The target was a transposase zinc-ribbon domain-containing protein from Bacteroidota, possibly a single domain of it.

Target sequence: MDEIFKIFKDIDLEAIRGMFPREEDCLKFLAQQKWKDGFVCRKCGHRNYCEGRMPSSRRCTRCKHEESAKAHTIFHHCRLPLPEAFALASVICRNPGISSYELARNLNLRQMTCWKLRKKIEECQQLLEKTEL

Starting nanobody, numbered sequentially along the chain: QVQLQESGGGLVQAGGSLRLSCAKSGRTVKIYLMGWFRQAPGKEREFVAAILSNGLYSNYADSVKGRFTILRDKGMNTAYLQMNSLEPEDTAVYYCAANSTGSLEEEGFDFWGQGTQVTVSS

Folding the sequences together gives this model.
């Protein structure tokens, strides 16, 4: 997750939209970032996988538990289409002081939607700071 | 204003390896992606691989996954394509490309090298 925030901070919104125009592009990115150090099954700890049924998902070869690319990321349970969620995350990461009202206005989104994602990003960043100190 | 120069092409036996380099020169345009396309005789140019300027995300065509690795140096002035387990079907002119749009589509790449020939003998 730490590198996801670096990418969203370093790359401007227009380029983020160009990189991630479709949900499949977003899922491929999330899978690469989440599993960059290898796959570990959350149910049984096994490290071997095959492709799951959904795009960029992984299925444990031992217990058959399938994990989506989106699971255990800040986008889990996000109701926005992933390209829009990526755009919102980009603006939040580039503008840490921005209000949920200004986010909603700039991106033509509901204020509560912006607030929920910002809260998830903030919570995730706090956890990363504790583990990387 | 951005100029790209490929090097490292040549003739290699099937199963061999080559490493292509692409040096970026010129200034001022922010580059988000550097990558490689290839064109075999009589075929359309196709995407091979691209890497984000900060090195934290890379993308590969399905046909080269696991065999090719895209790398960069700091500052994104040079990109490398390490090509392992080469097959005769990899024979093509390889073009370095770069863009400021983030798109992986060929038309999204604004800057192109002149190409370097890679020939894989059976």
């Amino acid at each position: 997750m730490d590198e996801i925030f670096k990418i969203f901070k370093d790359i401007d919104l227009e380029a983020i939209r160009g990189m991630f125009p479709r949900e499949e592009d977003c899922l491929k990115f999330l899978a690469q970032q989440k599993w960059k150090d290898g796959f570990v099954c959350r149910k049984c700890g096994h490290r071997n996988y095959c492709e799951g049924r959904m795009p960029s998902s992984r299925r444990c070869t031992r217990c058959k538990h399938e994990e989506s690319a989106k699971a255990h990321t800040i986008f889990h349970h996000c109701r926005l289409p992933l390209p829009e969620a990526f755009a919102l995350a980009s603006v939040i990461c580039r503008n840490p002081g921005i209000s949920s009202y200004e986010l909603a206005r700039n991106l033509n989104l509901r204020q509560m939607t912006c607030w929920k994602l910002r809260k998830k990003i903030e919570e995730c960043q706090q956890l990363l700071e504790k583990t990387e100190l | 204003q951005v100029q790209l120069q490929e090097s490292g092409g040549g003739l290699v036996q099937a199963g061999g390896s080559l490493r292509l380099s692409c040096a970026k020169s010129g200034r001022t345009v922010k580059i988000y992606l550097m990558g490689w396309f290839r064109q075999a005789p009589g075929k359309e140019r196709e995407f091979v691989a691209a890497i984000l300027s900060n090195g934290l995300y890379s993308n590969y065509a399905d046909s080269v996954k696991g065999r090719f690795t895209i790398l960069r140096d700091k500052g994104m002035n040079t990109a490398y394509l390490q090509m392992n387990s080469l097959e005769p079907e990899d024979t093509a002119v390889y073009y370095c490309a770069a863009n400021s749009t983030g798109s992986l589509e060929e038309e999204g790449f604004d800057f192109w090298g002149q190409g370097t020939q890679v020939t894989v003998s059976s």

All structures, and all gains, losses and ties described here, were computed rather than measured.

## Candidate 1: position 100

The first mutation changed serine 100 to threonine in the binder's CDR3, where the serine had grazed target Ala15. The candidate came out behind in the prediction, and the starting design remained the parent. Thr100 made no consistent contact with the target. Its added methyl group may have disturbed the loop, but the contacts gave no clear explanation.

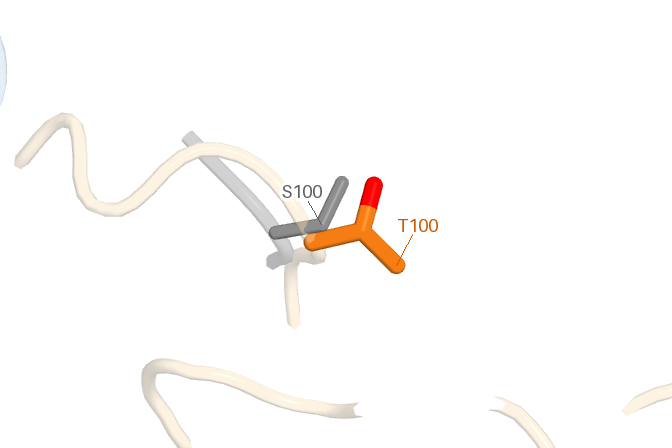
Serine 100 to threonine, with no target residue near enough to draw; close-ups show old side chains in gray, new ones in orange and target residues in blue. Each close-up shows one of several predicted models, with close polar atoms joined by dashes; the text goes by what most predictions agree on, which may be fewer bonds.

## Candidate 2: positions 53 and 103

This candidate combined serine 53 to tryptophan in CDR2 with serine 103 to phenylalanine in CDR3. Ser53 had brushed target Ile11, and Ser103 target Gly18 and Met19. The prediction put the pair far behind, and both were discarded. No reliable binding pose emerged. One or both aromatic rings may have lacked room, though neither was tested alone.

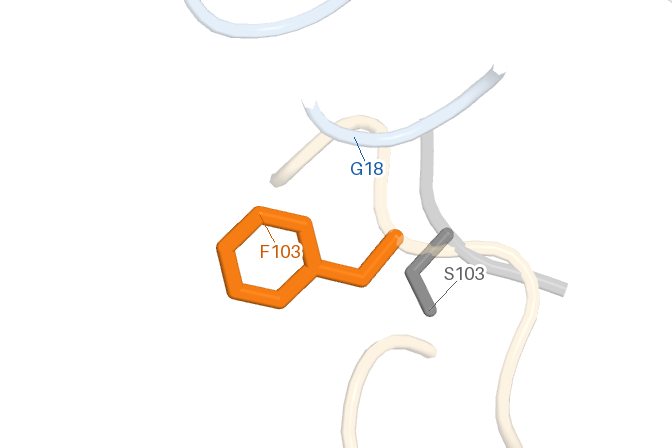
Serine 103 to phenylalanine near target Gly18, superimposed on the parent's pose.

## Candidate 3: positions 58 and 102

Serine 58 to aspartate in CDR2 was paired with glycine 102 to leucine in CDR3. The backbone of Ser58 had hydrogen-bonded to target Gln32, while Gly102 had lightly touched target Ala15, Gly18 and Met19. The candidate came out far behind the parent, which was retained. The binder could not be placed with confidence. Leucine might have crowded the target helix, but the new charge at 58 could also have contributed.

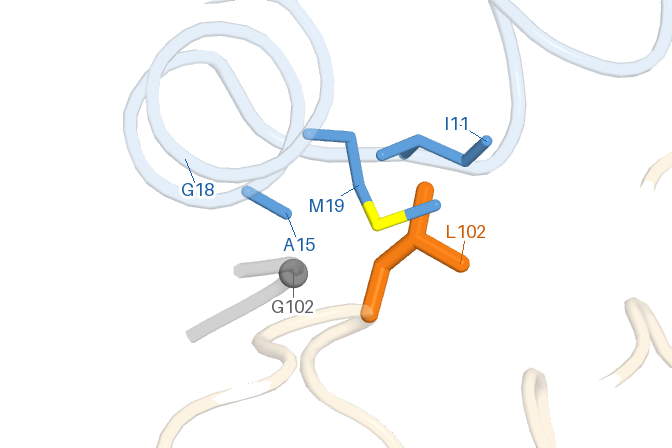
Glycine 102 to leucine, with target Ile11, Ala15, Gly18 and Met19.

## Candidate 4: position 32

In CDR1, the mutation was tyrosine 32 to threonine. The tyrosine had rested against target Ile11, Asp12 and Ala15 and hydrogen-bonded to Asp12. This candidate came out ahead in the prediction and became the parent. Thr32 kept only the Ala15 contact, but binder Lys30 gained a salt bridge to target Asp12. Removing the ring probably let the lysine reach this acidic loop residue, an exchange that apparently outweighed the lost packing.

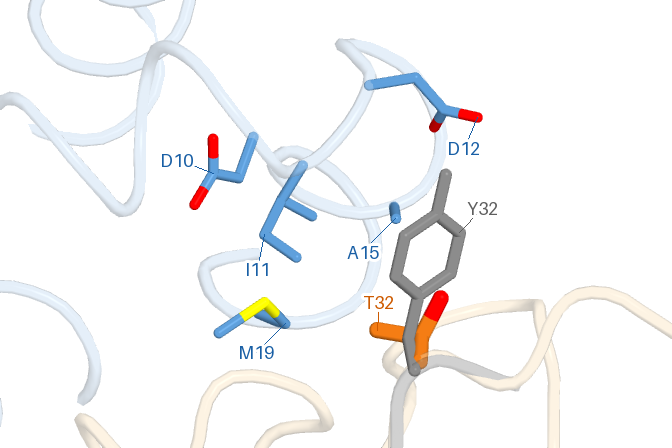
Tyrosine 32 to threonine, with target Asp10, Ile11, Asp12, Ala15 and Met19.

## Candidate 5: position 59

Next came asparagine 59 to glutamate, at a CDR2 site that had hydrogen-bonded to target Lys28. The prediction left it about level with the parent, so Asn59 stayed. Glu59 lay against Lys28 and formed a salt bridge with it, while the backbone of binder Leu56 lost its hydrogen bond to target Gln33. The gain and the loss may have cancelled.

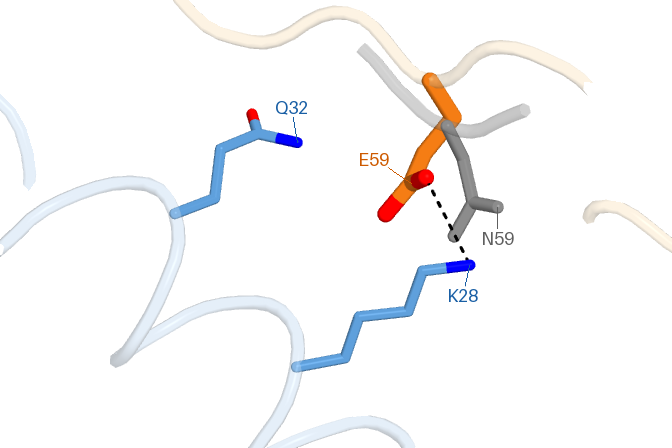
Asparagine 59 to glutamate, with target Lys28 and Gln32.

## Candidate 6: positions 52 and 103

Leucine 52 to isoleucine in CDR2 was made together with serine 103 to arginine. Leu52 had sat on a hydrophobic patch formed by target Ile7, Ile11 and Met19, and Ser103 had only skimmed target Gly18 and Met19. The pair came out ahead in the prediction, and both were carried forward. Ile52 covered the same patch, and Arg103 packed against Gly18. Isoleucine may have fitted more snugly, or the long arginine may have used the space over a helical glycine; their contributions could not be separated.

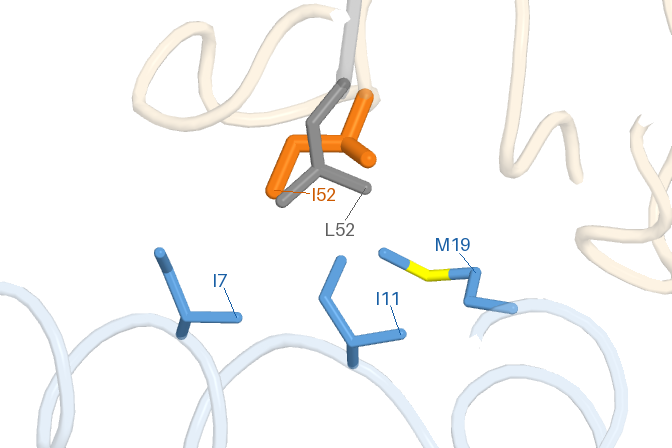
Leucine 52 to isoleucine, with target Ile7, Ile11 and Met19.

## Candidate 7: positions 52 and 57

Both mutations lay in CDR2: isoleucine 52 to tyrosine and tyrosine 57 to serine. Ile52 had contacted target Ile7, Ile11 and Met19, and Tyr57 had lain across target Met19, Phe20, Phe29 and Gln32. In the prediction the candidate fell far behind, leaving the parent unchanged. It gave no dependable pose. Adding a ring at one site and removing one at the other plausibly spoiled the fit to this largely nonpolar surface.

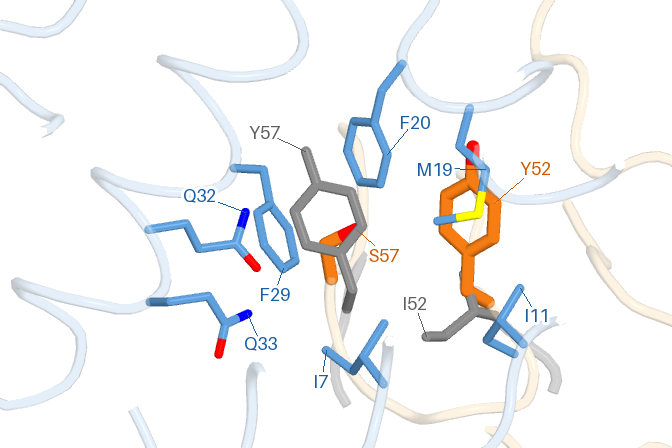
Isoleucine 52 to tyrosine and tyrosine 57 to serine, superimposed on the parent's pose, with target Ile7, Ile11, Met19, Phe20, Phe29, Gln32 and Gln33.

## Candidate 8: positions 56 and 102

Here leucine 56 to isoleucine in CDR2 accompanied glycine 102 to arginine. Leu56 had leaned on target Glu3, Lys6 and Ile7, with its backbone hydrogen-bonded to target Gln33. Gly102 had made glancing contact with target Ala15, Gly18 and Met19. The result was far behind the parent, and neither mutation was kept. The modelled complex was too uncertain to interpret. Arginine's bulk was a plausible cause, although the altered branching at 56 could not be excluded.

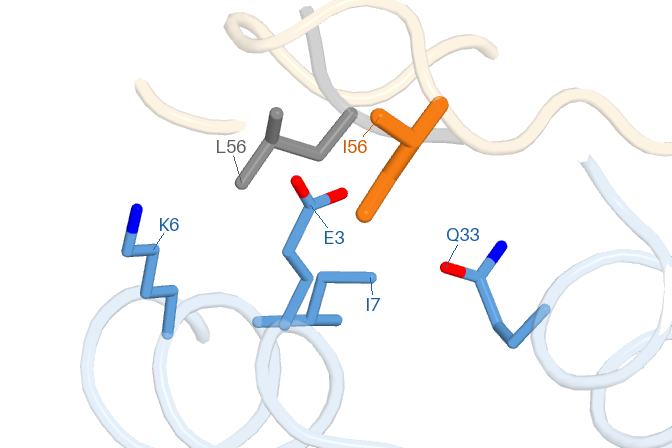
Leucine 56 to isoleucine, with target Glu3, Lys6, Ile7 and Gln33.

## Candidate 9: position 58

Serine 58 to threonine altered the residue whose backbone bonded to target Gln32. Candidate and parent came out roughly even in the prediction, and serine was retained. Thr58 preserved the backbone hydrogen bond and added a side-chain bond to Gln32. That may have yielded little because polar groups give up bonds to water when they pair.

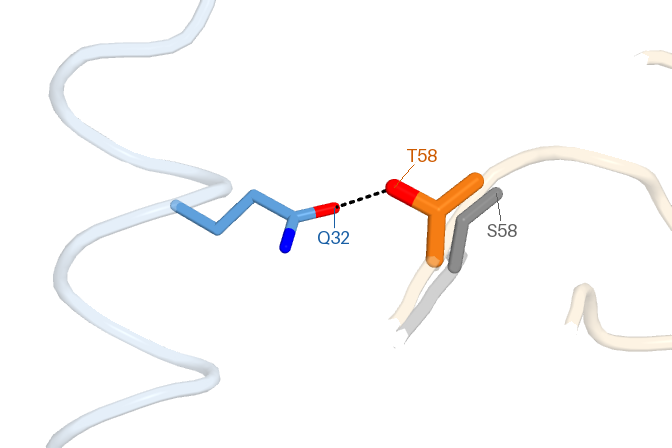
Serine 58 to threonine, with target Gln32.

## Candidate 10: position 102

Glycine 102 to isoleucine was tested alone, at the site that skimmed target Ala15, Gly18 and Met19. It came out far behind in the prediction and was dropped. No trustworthy pose was found. With no second mutation involved, this suggested that the site lacked room for a branched side chain or needed glycine's backbone freedom.

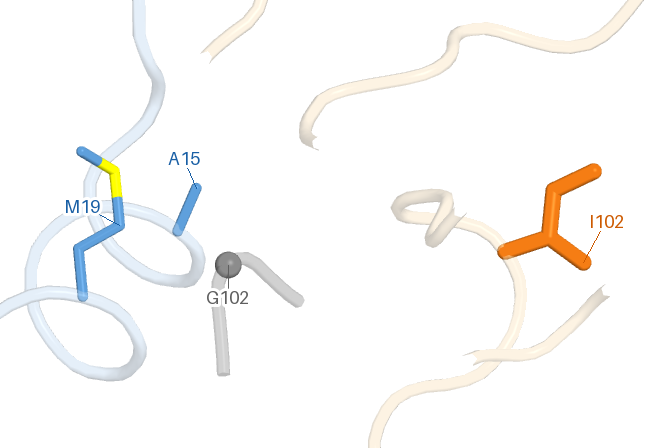
Glycine 102 to isoleucine, superimposed on the parent's pose, with target Ala15 and Met19.

## Candidate 11: position 102

Glycine 102 to asparagine placed a polar group at the same point of light contact with target Ala15, Gly18 and Met19. The prediction placed this candidate far behind too, and glycine stayed. The binder's position was again unresolved. Nonpolar, charged and neutral polar replacements had all appeared in much poorer candidates, pointing to size or backbone shape more than polarity.

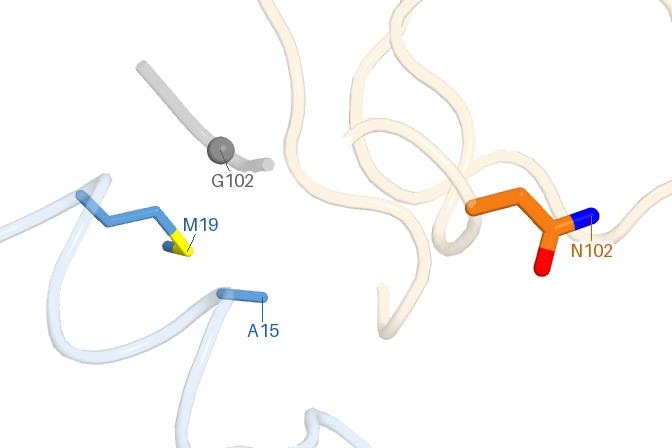
Glycine 102 to asparagine, superimposed on the parent's pose, with target Ala15 and Met19.

## Candidate 12: position 32

Threonine 32 to tyrosine restored the original residue where threonine had touched target Ala15. The reversion came out behind in the prediction, so Thr32 was kept. Tyrosine regained its packing on target Ile11, Asp12 and Ala15 and its hydrogen bond to Asp12. However, binder Lys30 lost its salt bridge to Asp12, Ile52 lost target Ile11, and Tyr57 lost target Met19. The ring seemed to make its own contacts at the expense of other binder residues.

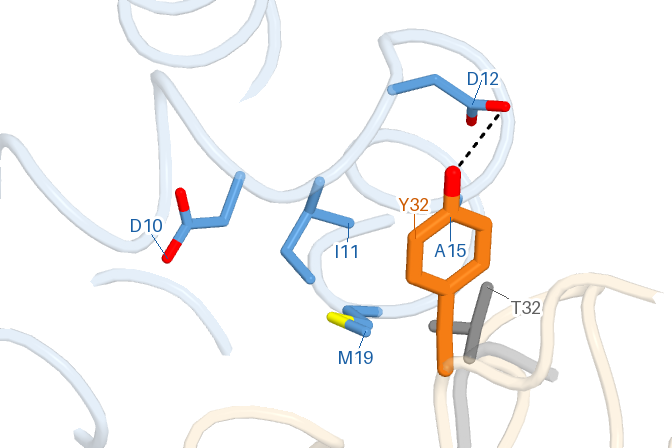
Threonine 32 to tyrosine, with target Asp10, Ile11, Asp12, Ala15 and Met19.

## Candidate 13: positions 57 and 101

Tyrosine 57 to serine was combined with threonine 101 to lysine in CDR3. Tyr57 had covered target Met19, Phe20, Phe29 and Gln32, whereas Thr101 had just reached target Glu14, Ala15, Gly18 and Met19. The parent stood, as this candidate came out far behind in the prediction. Ser57 touched Phe29 and hydrogen-bonded to Gln32, and Lys101 lay against Glu14 in a salt bridge. Elsewhere, binder Ile52 lost target Ile11 and Arg103 lost target Gly18. The new polar bonds probably could not replace the lost packing, though neither mutation was isolated.

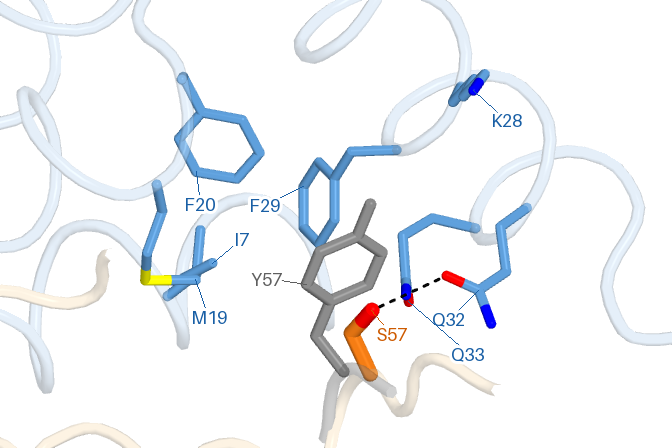
Tyrosine 57 to serine, with target Ile7, Met19, Phe20, Lys28, Phe29, Gln32 and Gln33.

## Candidate 14: positions 32 and 52

This candidate carried threonine 32 to alanine and isoleucine 52 to arginine. Thr32 had contacted target Ala15, and Ile52 target Ile7, Ile11 and Met19. Together the mutations came out far behind in the prediction and were set aside. No credible pose remained. Burying a charged arginine against a hydrophobic patch would be expected to be costly, but the alanine's share was unknown.

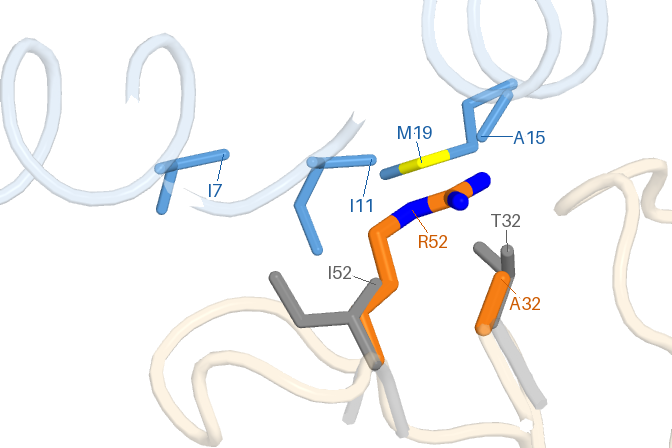
Threonine 32 to alanine and isoleucine 52 to arginine, superimposed on the parent's pose, with target Ile7, Ile11, Ala15 and Met19.

## Candidate 15: position 104

Leucine 104 to tryptophan changed a CDR3 residue that had made no consistent target contact. The prediction put it ahead of the parent, and it was adopted. Trp104 packed against target Met19 and hydrogen-bonded to its backbone, while binder Tyr57 gave up contact with Met19. The indole ring probably helped by offering both greater reach and a hydrogen-bond donor, which leucine lacks.

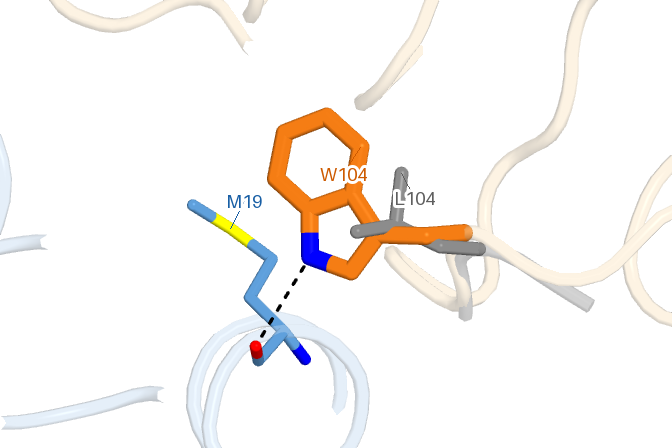
Leucine 104 to tryptophan, with target Met19.

## Final design and target preferences

Candidate 15 was the best design overall, far ahead of the start and with a confidently predicted interface. It carried tyrosine 32 to threonine, leucine 52 to isoleucine, serine 103 to arginine and leucine 104 to tryptophan.

Final sequence: QVQLQESGGGLVQAGGSLRLSCAKSGRTVKITLMGWFRQAPGKEREFVAAIISNGLYSNYADSVKGRFTILRDKGMNTAYLQMNSLEPEDTAVYYCAANSTGRWEEEGFDFWGQGTQVTVSS

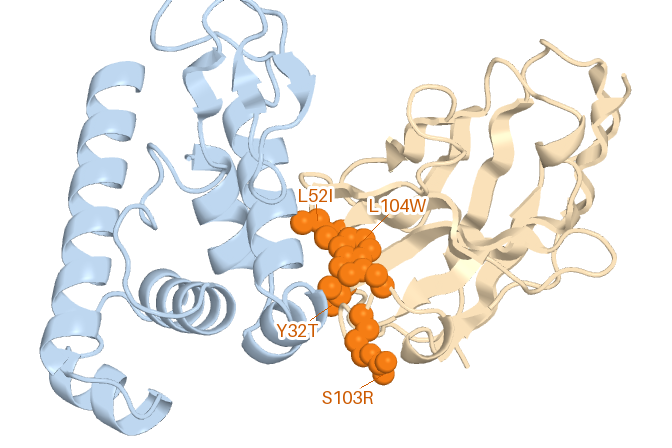
The final complex, with the target in pale blue, the binder in pale orange and side chains that differ from the start as orange spheres.

The predictions favored nonpolar coverage of the target's helices and adjoining loops, largely by CDR2. The binder's aliphatic Ile52 met target Ile7 and Met19, Leu56 met Glu3, Lys6 and Ile7, and aromatic Tyr57 met Phe20, Phe29 and Gln32. In CDR3, they favored tryptophan at 104 against target Met19 and accommodated a long arginine at 103 over Gly18.

Polar contacts completed the modelled interface. The backbones of binder residues 56 and 58 bonded to target Gln33 and Gln32, and binder Asn54 bonded to target Asp10. At 32, the smaller threonine was preferred, apparently letting binder Lys30 pair with target Asp12. Binder Lys30 and Lys65 remained close to the like charges of target Arg94 and Lys28, respectively, but neither was varied.

The predictions argued most directly against replacing Gly102, restoring tyrosine at 32 or placing threonine at 100. Paired mutations also cautioned, less conclusively, against tyrosine or arginine at 52 and serine at 57. Extra polar bonds at 58 or 59 brought no clear predicted benefit, so the favored designs were those that preserved hydrophobic packing and left the tight site at 102 as glycine.